Design review of a minibinder against a cofactor biosynthesis protein

The target is a dinitrogenase iron-molybdenum cofactor biosynthesis domain-containing protein from Thermoanaerobacteraceae.

Target sequence: MIHRIAIASRDGKMVNEHFGHAKRFIIVDLYDDGNYFVREVRECINACGGDDFYDRMNIVIDKIKDCEAVFVCMIGNAAIMRLKERGIKAYVNPGFIEDVLKDYLINFEGDKQ

Starting binder: PLEEVKRFFRRANKVIQKFQYSDEFDEEFLEEVKELLKDAEKMREIVKNFNLDSDYYDMVDLIEELLREILKALQ

All structures and outcomes here are model predictions, and none has been tested experimentally.

Round 1 evaluates the binder replacements Q17L/E65S, which greatly hurt predicted binding. Q17, on the binder's first helix, hydrogen-bonds to the backbone of target V92, while E65, on the third, only grazes target H18. Leucine cannot make that bond, a plausible cost, but the variant has no reliable pose to confirm it.

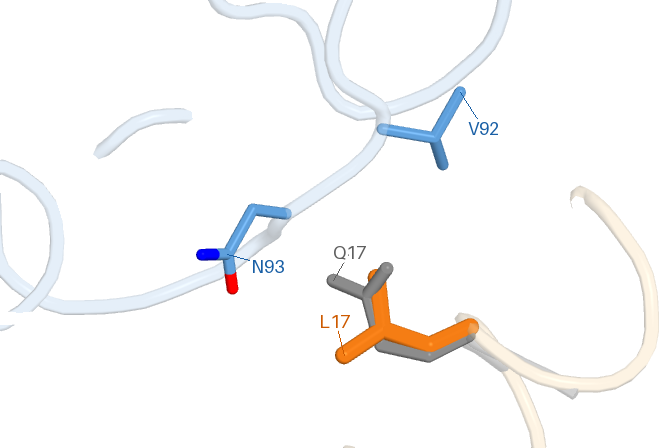
Q17L is overlaid on the earlier pose, with the old side chain gray, the new one orange, and target V92 and N93 blue. Throughout, dashed lines are the polar contacts of just the one model drawn; only those that persist from model to model count as bonds in the text.

Round 2 sets Q20M/M59W against the running best, still the starting design, and the variant is predicted to bind more weakly. Binder Q20 rests on target V92, and binder M59 lies across target M14, G95 and F96. Tryptophan may be too bulky for that patch, although the variant's placement is uncertain and either replacement could be responsible.

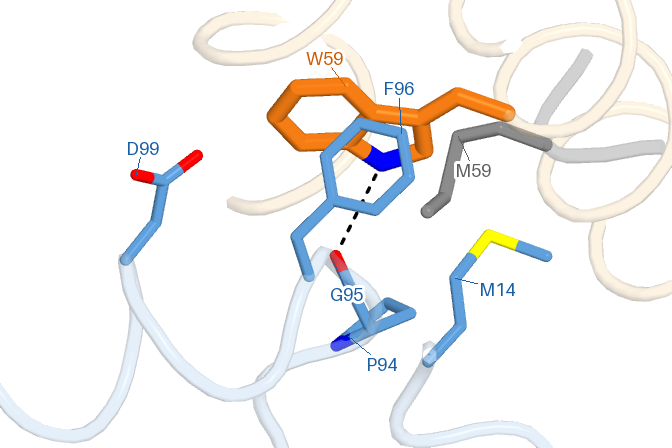
M59W is shown with target M14, P94, G95, F96 and D99.

In round 3, D55Y/L66F makes predicted binding much weaker. Binder D55 pairs with target K13 and touches target F96, while binder L66 fits against target C73, M74 and P94. No dependable complex emerges, but tyrosine lacks the charge for the salt bridge, and phenylalanine may crowd the leucine's site.

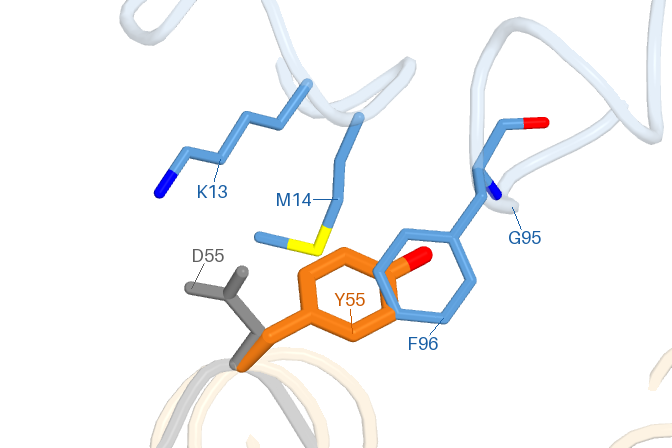
D55Y is overlaid on the earlier pose near target K13, M14, G95 and F96.

For D58N/L66F in round 4, the model expects binding to fall sharply. Binder D58 only brushes target M14, so suspicion falls on the rigid ring replacing the well-packed L66. This remains an inference, since the variant cannot be placed with confidence.

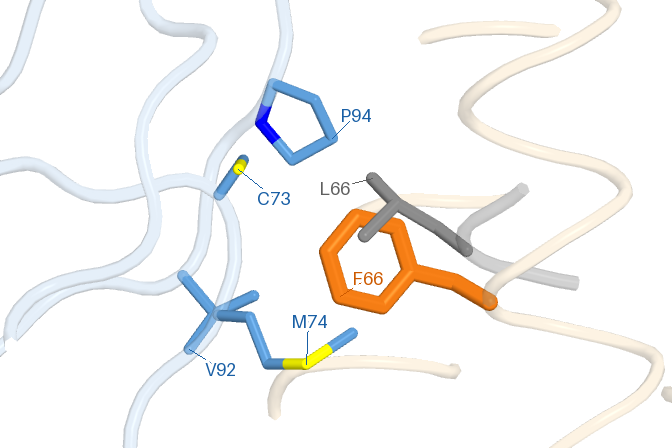
L66F is shown with target C73, M74, V92 and P94.

Compared with the running best, the binder carrying Q17N/L66W in round 5 shows a predicted loss of affinity. The shorter asparagine may not reach the backbone of target V92, and tryptophan may overfill the space by target C73, M74 and P94. The pose is too uncertain to check either idea.

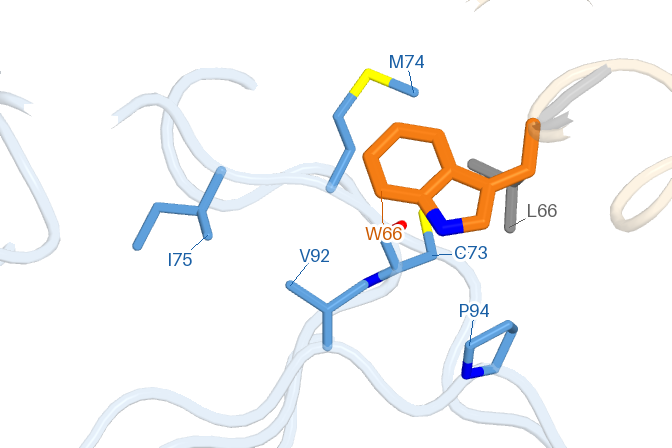
L66W is overlaid on the earlier pose near target C73, M74, I75, V92 and P94.

With N13V/M59L in round 6, predicted binding improves greatly. Binder N13 only skims target N93 and P94, whereas valine settles against the proline's nonpolar ring. L59 keeps methionine's contacts with target M14, G95 and F96 using a less flexible side chain. Binder F9 also gains contact with target P94 and G95, and binder F19 with target M74. Better hydrophobic fit is a likely reason, though neither replacement can be credited alone. Both carry forward as the new running best.

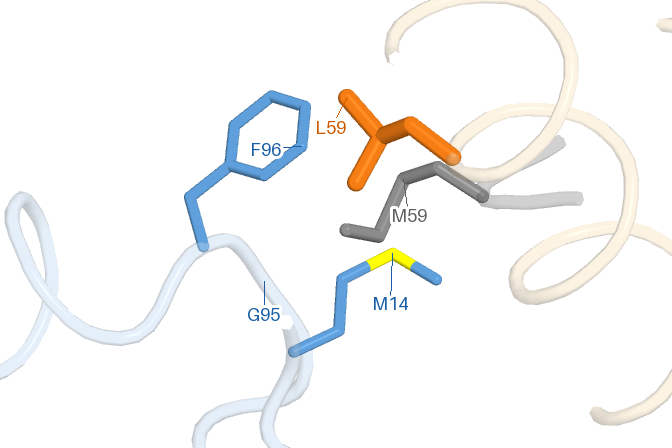
M59L is shown with target M14, G95 and F96.

Round 7 evaluates E65N/L66E, which severely hurts computed binding. In the running best, binder E65 forms a salt bridge with target R10, which asparagine gives up. Binder E66 hydrogen-bonds to target H18 in place of leucine's packing against target C73, M74 and P94, and binder F9 and F19 disengage. The new polar contacts, including a bond from binder Y21 to the backbone of target A90, apparently cannot cover these losses.

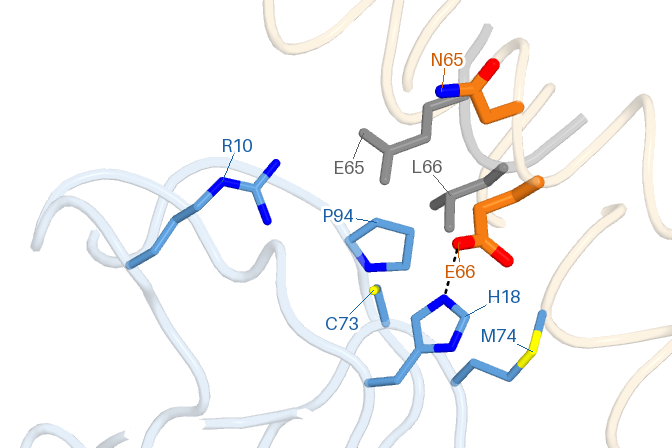
E65N/L66E is shown with target R10, H18, C73, M74 and P94.

Round 8 sets Y56D/L66F against the running best, and the variant is predicted to bind far more weakly. Binder Y56 leans on target F96, so aspartate would substitute a charge for aromatic packing. The model finds no convincing arrangement, as with the earlier pairs containing L66F, which leaves the cost of Y56D itself unknown.

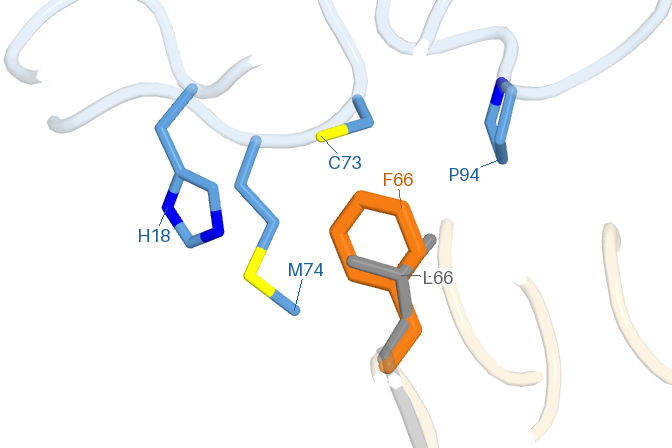
L66F is overlaid on the earlier pose near target H18, C73, M74 and P94.

In round 9, Y56I/I70N makes modelled binding much weaker. Binder I56 still touches target F96, but the polar N70 loses isoleucine's contact with target M74. The pose shifts, bringing binder L2 and K6 onto target F96 and pairing K6 with target D99. Meanwhile binder F9 leaves target P94, binder F19 leaves target M74, and binder Q20 loses its hydrogen bond to the backbone of target I75. The shift appears to be a poor exchange.

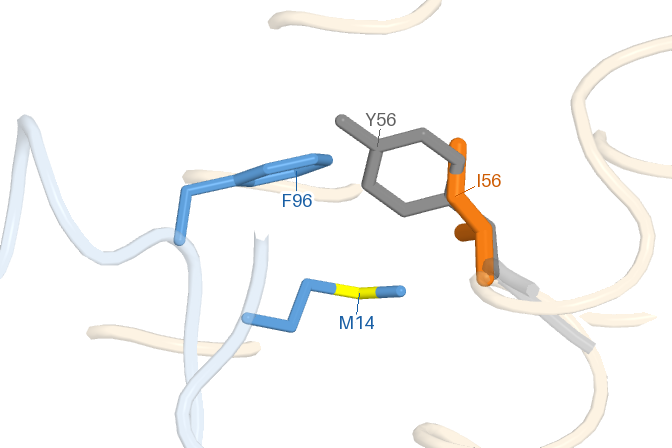
Y56I is shown near target M14 and F96, with the old binder overlaid on the new pose.

For N51G/I70V in round 10, the model expects binding to hold roughly level. Binder position 51 lies in a loop and makes no lasting target contact in either form. The shorter V70 no longer reaches target M74, which suggests that this contact is dispensable and does not by itself explain round 9. The running best stays unchanged.

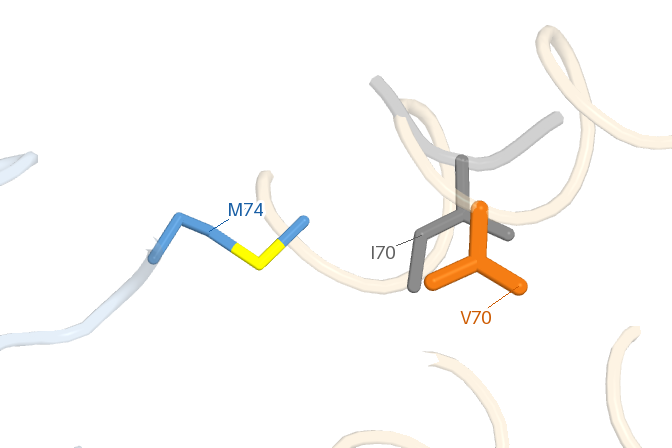
I70V is shown with target M74.

Compared with the running best, the binder carrying L62V/L66N in round 11 shows a loss of predicted affinity. Binder V62 stays on target N16 but trades target P94 for C73. Binder N66 hydrogen-bonds to the backbone of target C73 and retains target M74, yet also leaves P94. Binder F9 and F19 lose their contacts, while binder Q20 and E69 reach target I80 and M74, respectively. Reduced packing around the proline may outweigh those gains.

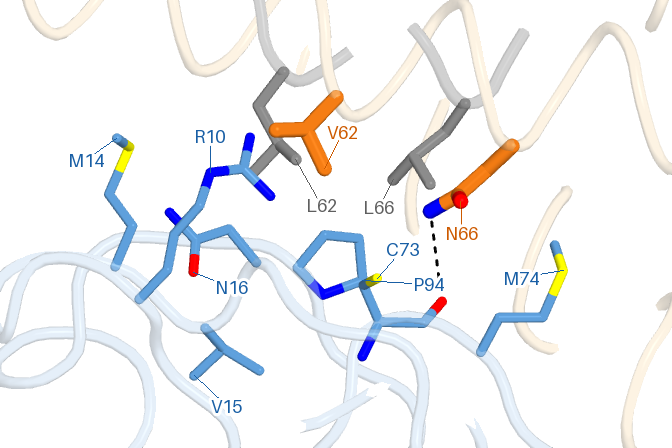
L62V/L66N is shown with target residues including N16, C73, M74 and P94.

With L59Y/L66W in round 12, predicted binding suffers heavily. Large aromatics replace the leucine over target M14, G95 and F96 and the leucine against target C73, M74 and P94. Crowding is a reasonable guess, but there is no trustworthy pose to inspect.

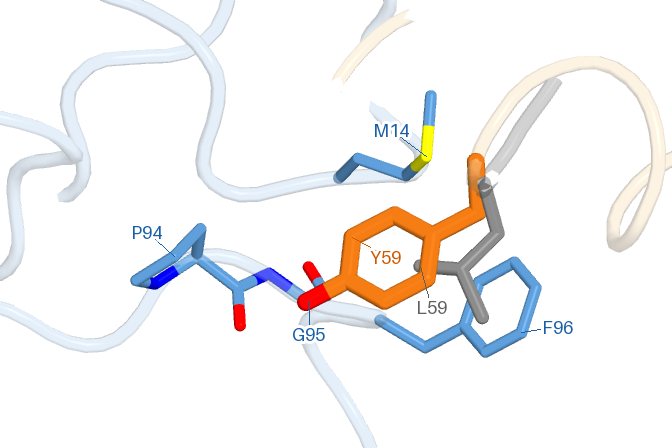
L59Y is overlaid on the earlier pose near target M14, P94, G95 and F96.

Round 13 evaluates F9Y/Q20D, which neither clearly helps nor hurts predicted binding. Binder Y9 stays against target P94 and G95 and adds a hydrogen bond to the proline's backbone. Binder D20 preserves the bond to the backbone of target I75 and touches target M74 and V92. Elsewhere, binder Q17 gains packing against target V92 and binder L59 slips off target M14. Both replacements seem to preserve their predecessors' roles, and neither is kept.

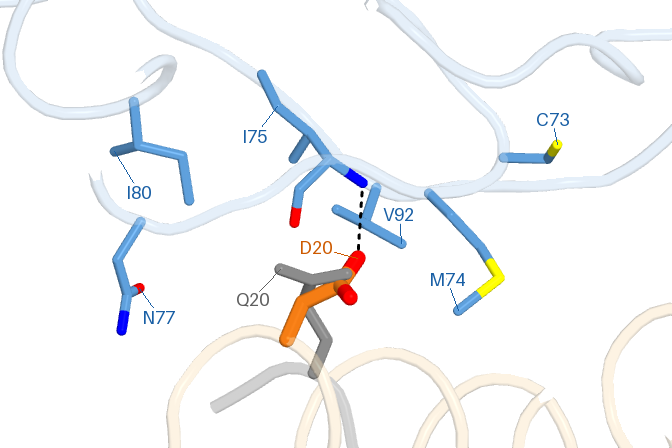
Q20D is shown with target residues including M74, I75 and V92.

Round 14 sets Y56V/I70Y against the running best, and the variant is expected to bind more weakly. Binder V56 touches target M14 and F96, but binder Y70 loses target M74. As in round 9, the pose moves, with binder L2 and K6 meeting target F96 and K6 pairing with target D99. Binder F9, F19 and D55 part from target P94, M74 and K13, respectively. Both shifted variants lack Y56, so its ring may help set the binder's position, though both also alter I70.

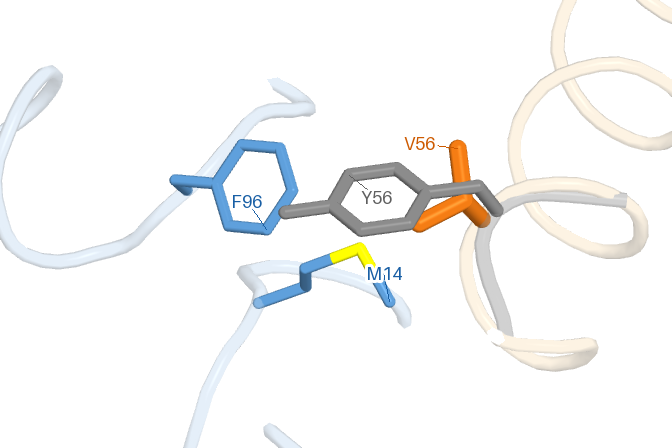
Y56V is shown near target M14 and F96, with the old binder overlaid on the new pose.

In round 15, D58V/L59S makes predicted binding far weaker. Binder D58 is peripheral, whereas L59 covers target M14, G95 and F96. Small, polar serine probably leaves that patch poorly filled, although the model cannot settle on a bound position.

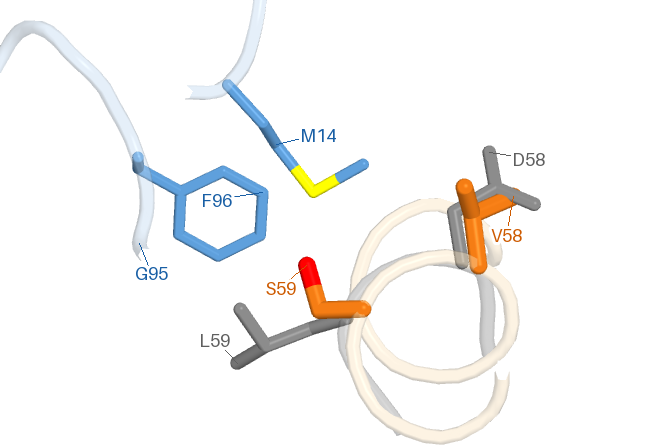
D58V/L59S is overlaid on the earlier pose near target M14, G95 and F96.

For Q20A/L52I in round 16, the model expects binding to rise. Binder A20 gives up glutamine's contacts with target I75 but stays against target V92. Its neighbour Y21 now meets target I80 and hydrogen-bonds to the backbone of V92, and binder Q17 adds packing against the same valine. Binder E65 loses its salt bridge to target R10, and binder L66 loses target M74. Alanine may let the first helix sit closer, though I52, in a loop without stable target contact, could contribute indirectly. This variant becomes the running best.

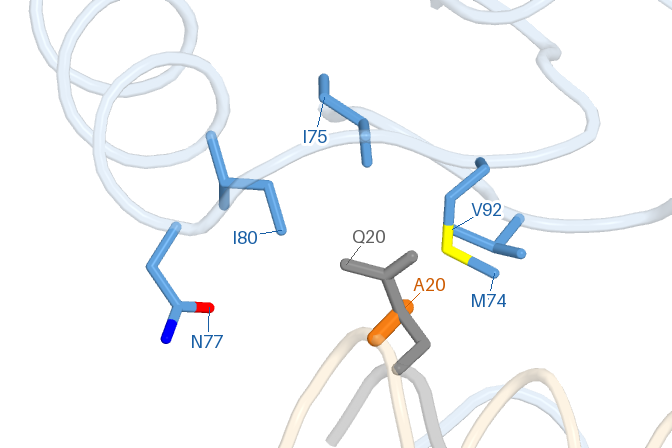
Q20A is shown with target M74, I75, N77, I80 and V92.

Compared with the new running best, the binder carrying I16V/D58N in round 17 shows essentially no change in predicted affinity. Binder I16 presses on target P94, which the smaller valine only skims, and binder I63 also leaves that proline. Binder N58 now rests on target M14, and binder E65 regains target R10. These changes may offset one another, and the pair is not carried forward.

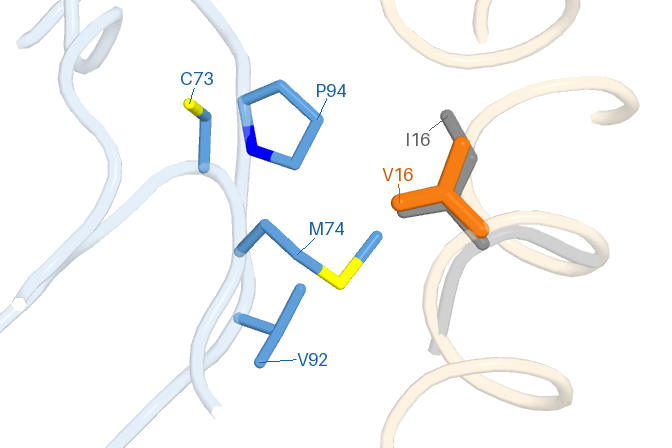
I16V is shown with target C73, M74, V92 and P94.

With F9L/D55T in round 18, predicted binding is about the same. Binder L9 loses the ring's contacts with target P94 and G95. Binder T55 keeps target F96 but drops the salt bridge to target K13, while binder D58 gains target M14. Neither the ring nor the salt bridge seems essential here, which makes lost charge a less likely explanation for round 3. The running best stands.

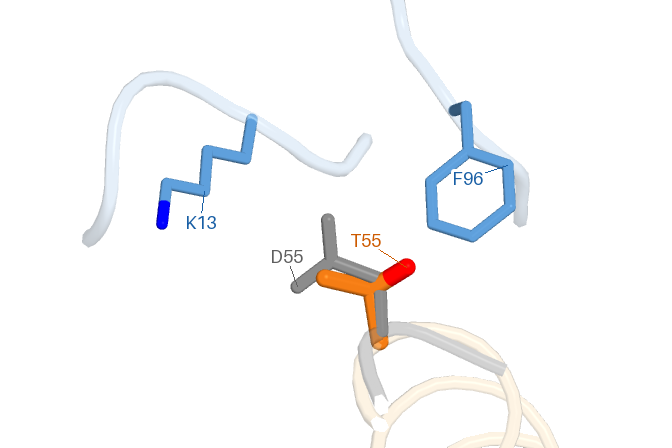
D55T is shown with target K13 and F96.

The best design overall comes from round 16 and carries N13V/Q20A/L52I/M59L. It has a confidently modelled interface and is predicted to bind far better than the start.

Final binder: PLEEVKRFFRRAVKVIQKFAYSDEFDEEFLEEVKELLKDAEKMREIVKNFNIDSDYYDLVDLIEELLREILKALQ

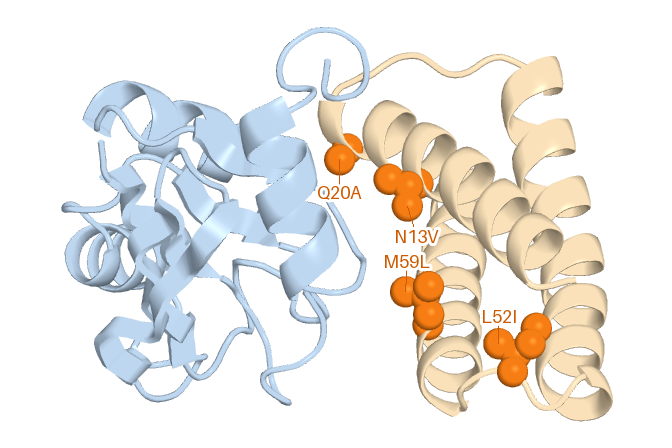
The final complex shows the target in pale blue and the binder in pale orange, with side chains that differ from the start as orange spheres.

The predictions favor medium-sized hydrophobic side chains on the binder's third helix: L59 over target M14, G95 and F96, and L66 against target C73 and P94. Binder I16, L62 and I63 add packing around that proline, and the ring of binder Y56 on target F96 appears worth keeping. On the first helix, they favor valine at 13 and a small residue at 20, with Q17 and Y21 hydrogen-bonding to the backbone of target V92. Binder positions 9, 55 and 58 appear to allow some variation, and valine is tolerated at 16 and 70.

The predictions disfavor aromatic or polar replacements at binder positions 59 and 66, and removal of the ring at 56. Every variant that changes L66 is predicted to bind worse, even when it gains a hydrogen bond. Because all replacements come in pairs, these preferences for individual positions remain inferences.